# Nanobody variants against a Parachlamydiaceae chaperone

The site on this type III secretion system chaperone from Parachlamydiaceae mixes oily side chains with charged ones, most of them acidic. A binder faces the problem of covering the nonpolar surface without stranding those charges away from water or a partner.

Target sequence: MLDSFVHQLARELEMEDLIISPEPNYFTIPFADDIQVDMTQFHQSYLLKGNIGACPKNNLDQYFLKLMEANLFGRGTRGTGIGLNKEENLLTLSLELDYNISYKNFRERLEDFISILDFWRKEALKHQ

Starting nanobody sequence: QLQLVESGGGLVQAGGSMRLSCAASGTILLYVVGWHRQAPGKQRELVARIGAVRTTYDDSVKGRFTISRDNTKNTVYLQMNSLKVEDTAVYYCAALPFFEAGPGSEPKYWGQGTQVTVSS

All structures and outcomes here are computed predictions about the interface, not measurements. Residues are numbered sequentially along each chain, without an antibody numbering scheme. Each trial is compared with the working design, the best variant up to that point.

## Trial 1: Ala52 to Val

Mutating the binder's Ala52 to Val, in CDR2, leaves predicted binding about the same. Neither the starting nanobody nor this variant can be placed reliably on the target, so the added methyl groups have no contacts to interpret. Ala52 stays.

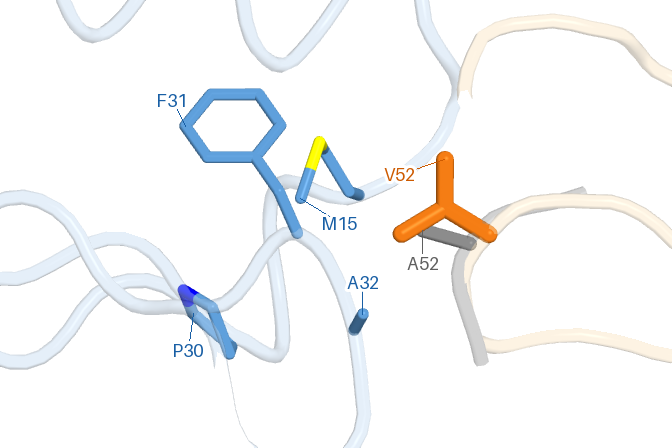
Ala52 to Val near target Met15, Pro30, Phe31 and Ala32, with the old side chain gray, the new one orange and the target's residues blue. The close-ups each come from a single predicted structure, whose polar contacts are dashed; the description keeps to bonds found in a majority of the models.

## Trial 2: Phe98 to Leu

In CDR3, Phe98 to Leu is predicted to stabilize the complex greatly. The nanobody now takes up a defined position, with Leu98 against target Leu13 and Phe31. Both side chains are hydrophobic, so the difference probably lies in shape: leucine may fit where a rigid ring cannot. This variant becomes the working design.

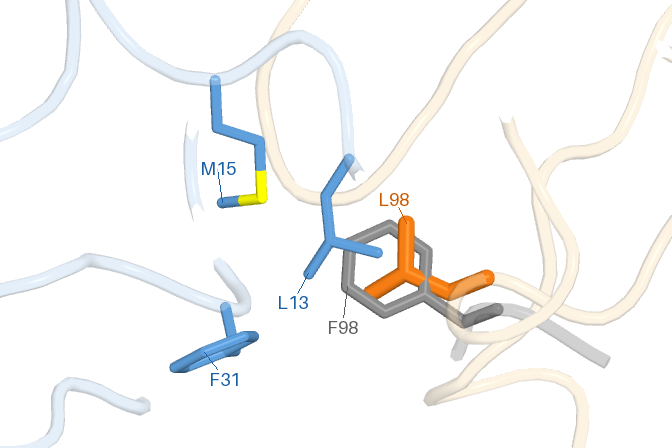
Phe98 to Leu beside target Leu13, Met15 and Phe31.

## Trial 3: Ala101 to Gly

Ala101 to Gly, in CDR3, makes no appreciable difference to predicted binding. Either residue only grazes target Glu12, suggesting that the methyl group contributes little. The mutation is not carried forward.

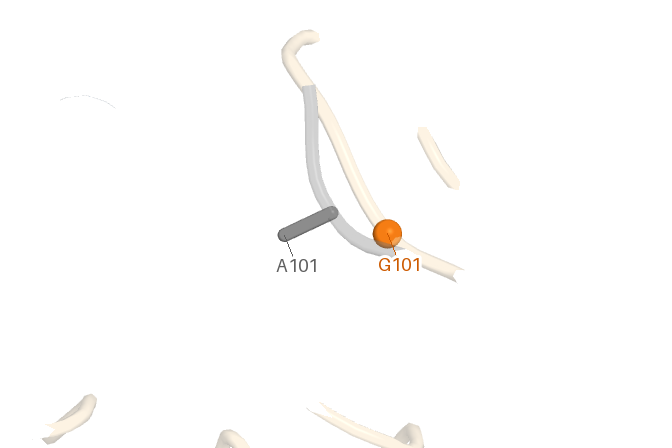
Ala101 to Gly, with no target residue near enough to draw.

## Trial 4: Leu30 to Lys, Ala52 to Val, Gly102 to Lys

These mutations, one in each CDR, bring a large predicted loss. Lys30 gives up leucine's contact with target Ile114, instead lying against Glu111 and hydrogen-bonding to Ser115. Val52 adds target Leu13 to alanine's contacts with Met15 and Phe31, while Lys102 finds no lasting partner.

Binder Leu98 and Phe99 both lose target Phe31, and Phe99 loses its backbone hydrogen bond to target Arg107. The new contacts apparently cannot offset this loosening, though no single mutation can be blamed.

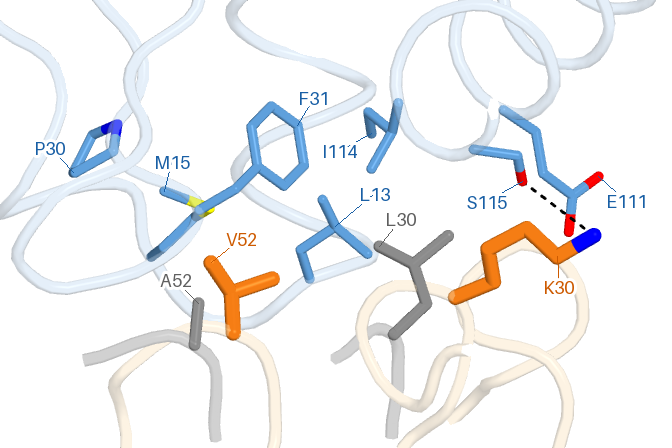
Ala52 to Val and Leu30 to Lys among target residues including Leu13, Phe31, Ile114 and Ser115.

## Trial 5: Leu30 to Ile, Arg54 to Lys, Leu98 to Val

Together, these mutations across the CDRs are predicted to impair binding severely. In the working design, Leu30 meets target Ile114 and Leu98 meets target Leu13 and Phe31. Binder Arg54 forms a salt bridge with target Asp17 and a hydrogen bond to the backbone of Glu14. The variant has no dependable placement, so preserving each residue's chemical class is not enough.

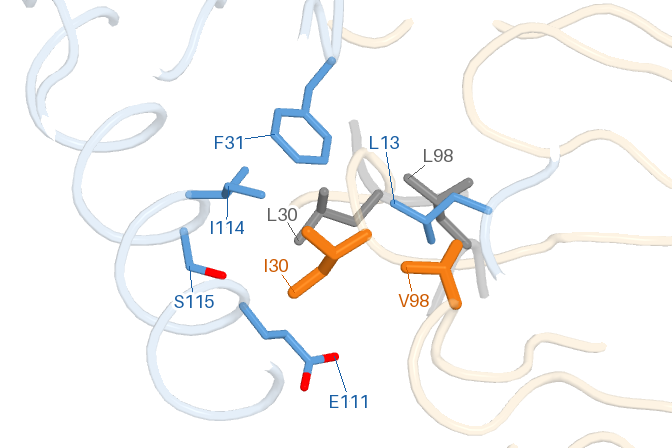
Leu30 to Ile and Leu98 to Val with target Leu13, Phe31, Glu111, Ile114 and Ser115.

## Trial 6: Leu30 to Phe

On its own, Leu30 to Phe in CDR1 is predicted to destabilize the complex greatly. Leucine rests on target Ile114, whereas phenylalanine leaves the whole binding arrangement uncertain. The ring may be too broad for this spot on the target's helix.

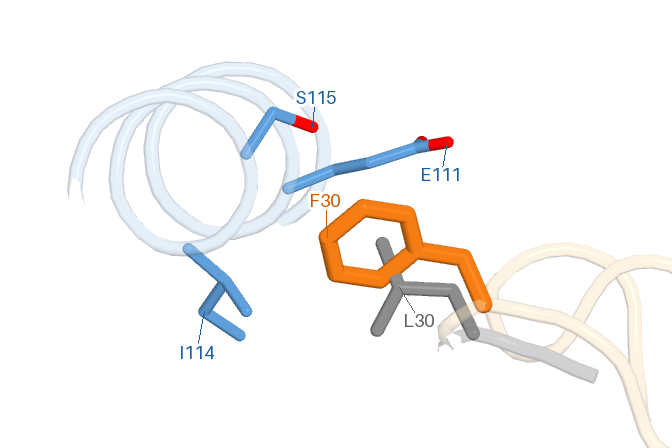
Leu30 to Phe near target Glu111, Ile114 and Ser115.

## Trial 7: Leu29 to Asp

With Leu29 mutated to Asp in CDR1, the nanobody is predicted to bind worse. Leucine lies against target Ile35 and Asp118. Aspartate gains a salt bridge to target Lys122 but brings its negative charge close to Asp118. Binder Leu30 picks up target Ile35, while binder Ala52, Val53 and Phe99 lose target Met15, Ala32 and Leu9, respectively. Repulsion and lost packing plausibly outweigh the new ion pair.

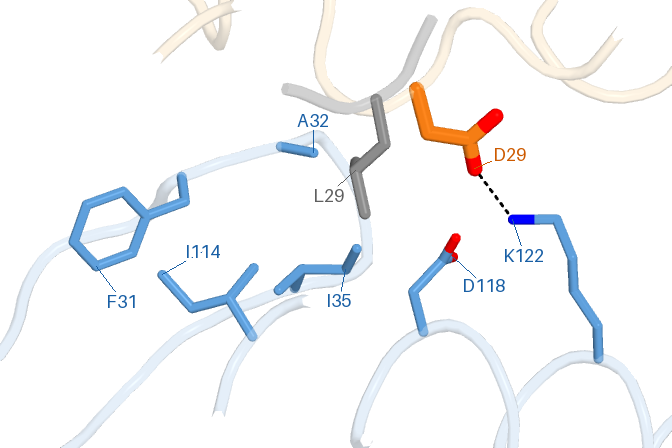
Leu29 to Asp among target residues including Ile35, Asp118 and Lys122.

## Trial 8: Val53 to Ile, Arg54 to Lys, Leu98 to Phe

A large predicted loss follows these CDR2 and CDR3 mutations. Val53 ordinarily nestles among target Leu18, Pro30 and Ala32, next to the binder's Arg54 salt bridge, but the variant has no trustworthy bound structure. Restoring Phe98 could be enough to explain this, given trial 2, so the effects of Ile53 and Lys54 remain unknown.

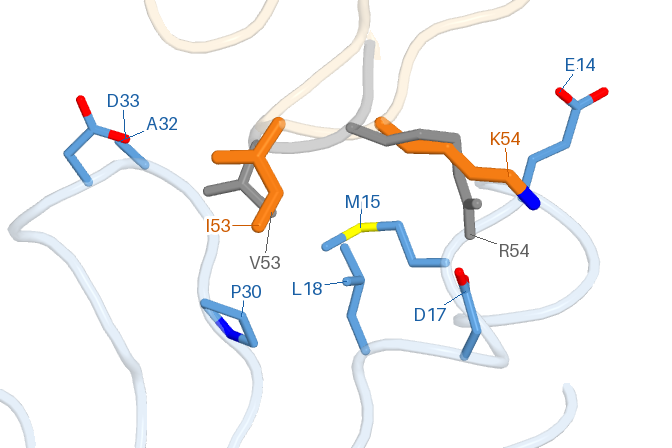
Val53 to Ile and Arg54 to Lys near target residues including Asp17, Leu18, Pro30 and Ala32.

## Trial 9: Phe99 to Leu

Phe99 to Leu, in CDR3, is predicted to diminish binding sharply. Phe99 sits among target Leu9, Leu13, Phe31, Arg107, Leu110, Glu111 and Ile114, and its backbone hydrogen-bonds to Arg107. With leucine, no clear binding mode emerges. The smaller side chain probably underfills this largely nonpolar pocket.

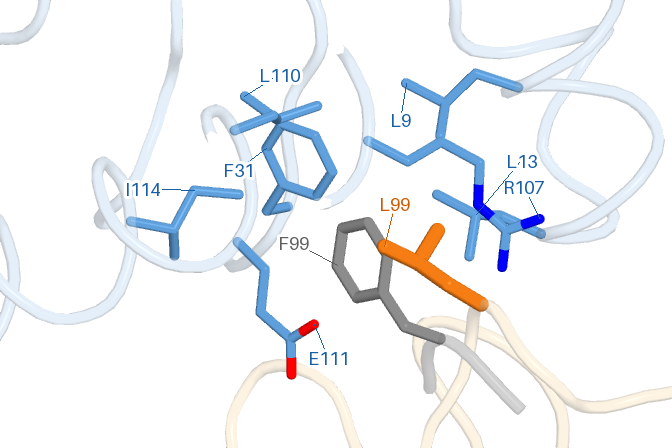
Phe99 to Leu with target Leu9, Leu13, Phe31, Arg107, Leu110, Glu111 and Ile114.

## Trial 10: Phe99 to Ser

Mutating the same Phe99 to Ser also gives a large predicted loss. The variant cannot be positioned with confidence. Small, polar serine could in principle keep the backbone hydrogen bond to target Arg107, which points to the missing ring as the likely cause.

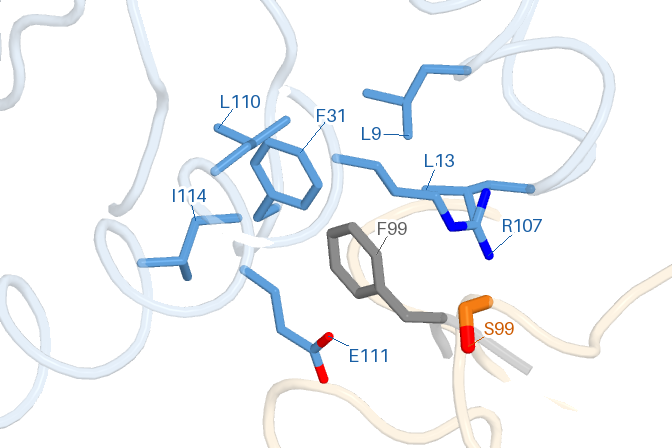
Phe99 to Ser, laid onto the working design's pose, near target residues including Leu13, Phe31 and Arg107.

## Trial 11: Leu98 to Ile

The nanobody is predicted to bind far worse when Leu98 becomes Ile. Leucine engages target Leu13 and Phe31, but isoleucine only brushes Leu13, and the neighbouring binder Phe99 also loses Phe31. Since the two residues are isomers, branching closer to the backbone seems to spoil the fit.

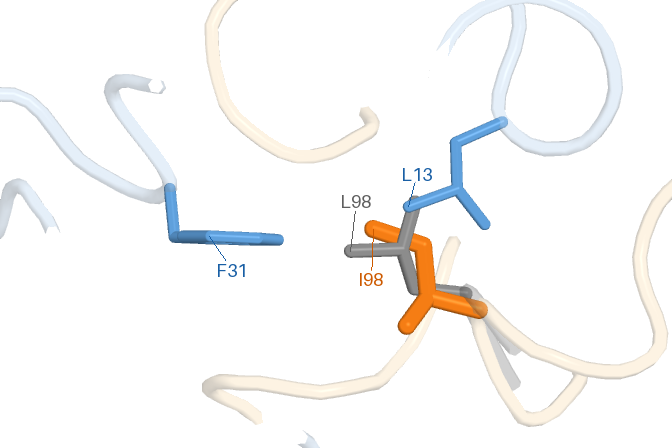
Leu98 to Ile beside target Leu13 and Phe31.

## Trial 12: Gly102 to Leu

Predicted binding is essentially unchanged by Gly102 to Leu in CDR3. Glycine skims target Glu12 and Glu14, and leucine makes no persistent contact. Binder Leu98 loses target Phe31 without evident cost, so that contact alone is unlikely to explain trial 11. Gly102 stays.

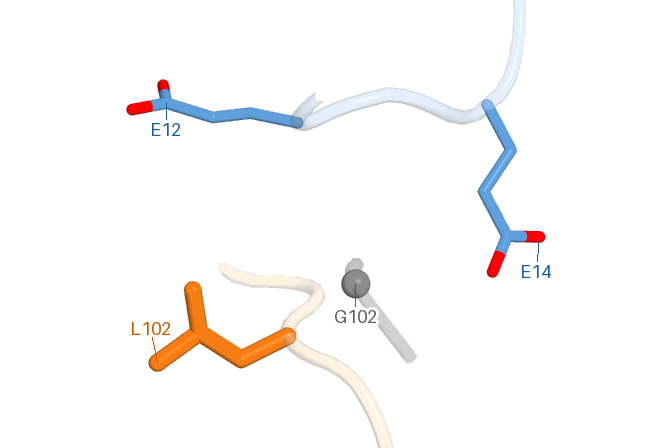
Gly102 to Leu near target Glu12 and Glu14.

## Trial 13: Leu30 to His, Leu98 to Tyr, Ala101 to Asn

This set of CDR1 and CDR3 mutations is predicted to destabilize the complex severely. No reliable placement remains. Polar rings replace the leucines that cover target Ile114, Leu13 and Phe31, a likelier cause than the change at the lightly engaged binder position 101, although the trial does not separate them.

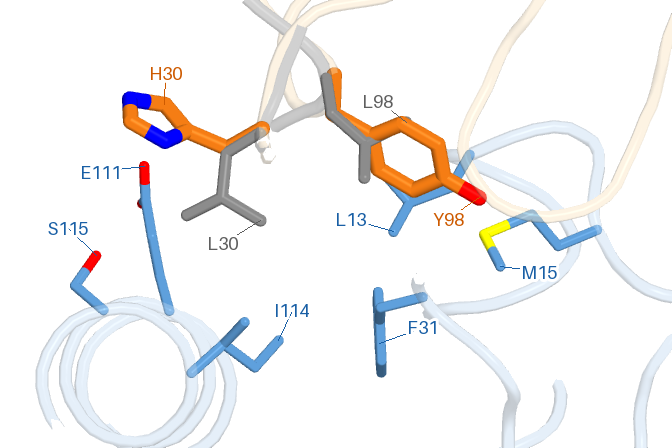
Leu98 to Tyr and Leu30 to His, laid onto the working design's pose, near target residues including Leu13, Phe31 and Ile114.

## Trial 14: Leu30 to Met

Leu30 to Met produces a large predicted loss. Methionine is hydrophobic and flexible, yet the nanobody's position becomes uncertain. Leucine's compact, forked end may suit target Ile114 better than an unbranched chain does, though there are no new contacts to confirm this.

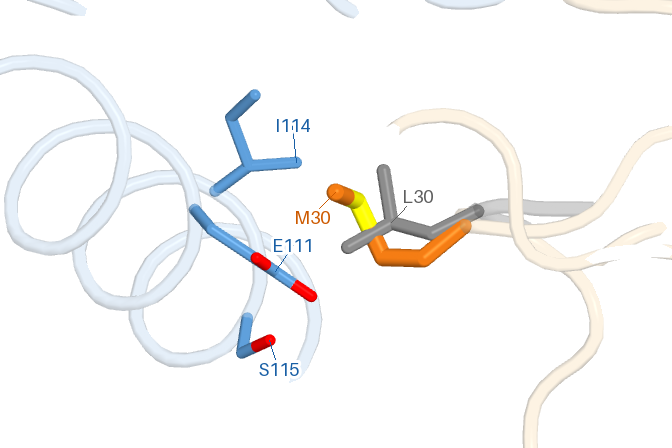
Leu30 to Met near target Glu111, Ile114 and Ser115.

## Trial 15: Gly51 to Gln

Gly51 to Gln, in CDR2, is predicted to improve binding. Glycine has no consistent partner, whereas glutamine hydrogen-bonds to the backbone of target Leu13, plausibly securing the edge of the hydrophobic patch.

Contacts shift elsewhere too. Binder Thr27 settles against target Asp118, Leu29 trades Asp118 for target Phe31, and Leu30 gains target Ser115, while binder Phe99 loses Phe31. Gln51 joins Leu98 in the working design.

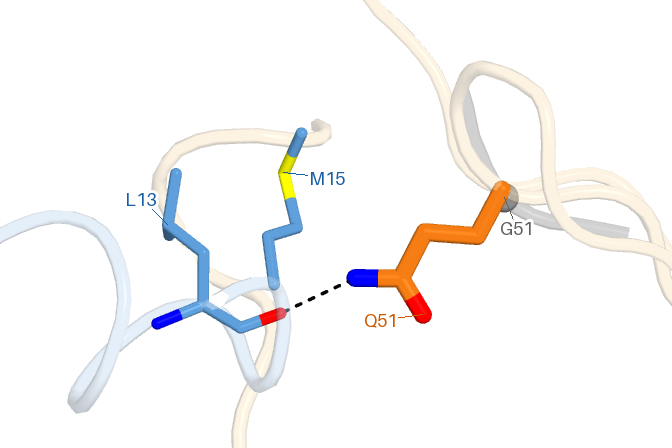
Gly51 to Gln beside target Leu13 and Met15.

## Trial 16: Leu29 to Val, Thr56 to Lys, Ala101 to Leu

These mutations, one in each CDR, yield a predicted gain. Val29 keeps target Phe31 and Ile35 but gives up Ile114. Leu101 lies against target Leu13 and Glu14, where alanine only grazes Glu12 and Leu13. Binder position 56 makes no stable contact before or after.

Binder Leu30 also gains target Glu111, and framework Asn71 gains a hydrogen bond to target Asp34 and contact with Ile35. Fuller coverage by Leu101 is a reasonable explanation, but no mutation is isolated. All three enter the working design.

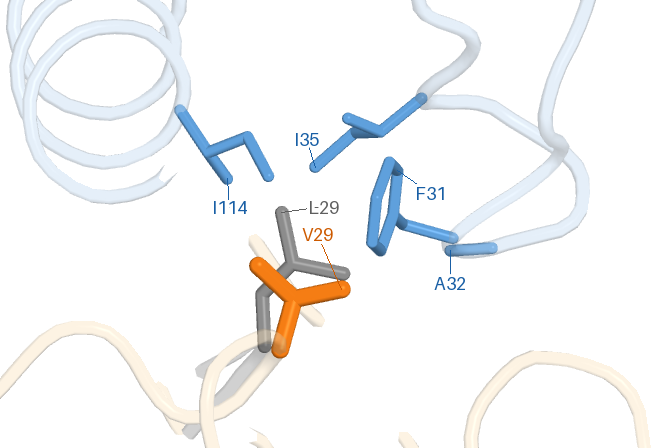
Leu29 to Val with target Phe31, Ala32, Ile35 and Ile114.

## Trial 17: Gln51 to Arg, Phe99 to Leu, Glu100 to Asp

This combination in CDR2 and CDR3 is predicted to impair binding. Arg51 keeps the hydrogen bond to the target's Leu13 backbone and adds packing and a salt bridge with Glu14, which binder Leu101 no longer contacts. Asp100 loses glutamate's faint touch on target Arg107.

Leu99 retains target Arg107 and Glu111 but loses Leu9, Leu13, Phe31, Leu110 and Ile114. This fits the underfilled pocket inferred in trial 9, although here the complex keeps a defined structure and the other mutations may contribute.

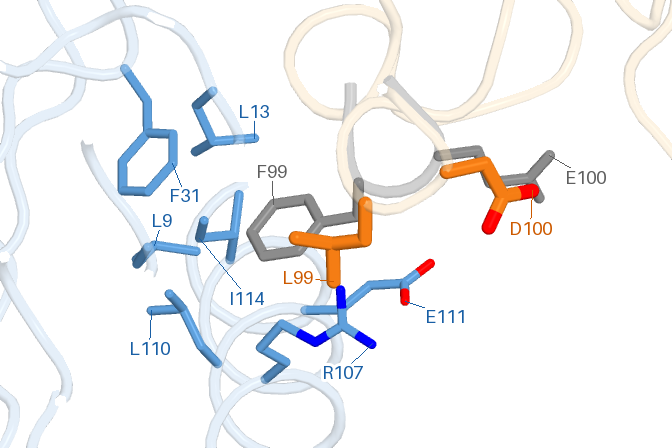
Phe99 to Leu and Glu100 to Asp near target residues including Leu13, Phe31, Arg107 and Glu111.

## Trial 18: Thr27 to Tyr, Val29 to Trp, Phe99 to Tyr

These CDR1 and CDR3 mutations are predicted to diminish binding greatly. The variant has no well-defined position on the target. Tyr27 could disrupt threonine's hydrogen bond to target Asp118, Trp29 could crowd target Phe31 and Ile35, and Tyr99 could bury a hydroxyl in the nonpolar pocket. Their shares cannot be told apart, and none is kept.

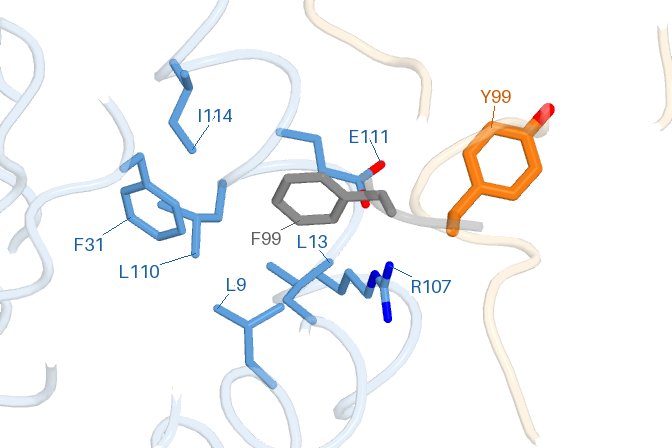
Phe99 to Tyr among target residues including Leu9, Phe31, Leu110 and Ile114.

## The resulting design

The best variant overall is that of trial 16, which carries Leu29 to Val, Gly51 to Gln, Thr56 to Lys, Phe98 to Leu and Ala101 to Leu. It is predicted to bind far better than the start, with a confidently modelled interface.

Final sequence: QLQLVESGGGLVQAGGSMRLSCAASGTIVLYVVGWHRQAPGKQRELVARIQAVRTKYDDSVKGRFTISRDNTKNTVYLQMNSLKVEDTAVYYCAALPLFELGPGSEPKYWGQGTQVTVSS

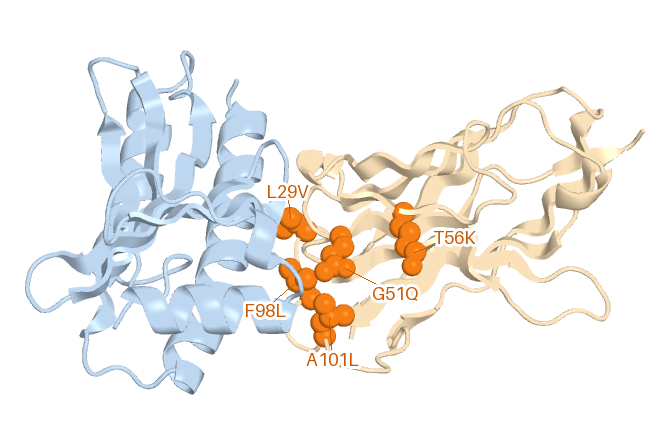
The whole final complex, with the target pale blue, the binder pale orange and the side chains that differ from the start as orange spheres.

## What this target wants from a binder

The predictions favor closely fitted hydrophobic side chains at three binder positions. Phe99 fills the pocket around target Leu9, Leu13, Phe31, Leu110 and Ile114, Leu98 covers target Leu13 and Phe31, and Leu30 rests on the helix at target Ile114. Shape appears to matter as much as oiliness, since even Leu at 99, Ile or Phe at 98, and Met or Phe at 30 rank far lower.

Around this core, the predictions favor Gln51, which reaches the target's Leu13 backbone, and a modest aliphatic residue at binder position 29. Leu101 may help, though it is tested only in combination. Binder Ala52 and Val53 extend the nonpolar surface, while Arg54 pairs with target Asp17 and Thr27 with target Asp118. Framework Arg69, Asn71 and Asn74 add hydrogen bonds and Thr72 meets target Leu125, but their importance is untested.

The predictions argue against reshaping the core residues or making them polar, and against placing an acid near target Asp118. Both variants that gain a salt bridge while giving up nonpolar packing are predicted to bind worse, so polar contacts look most useful when they leave that packing largely intact.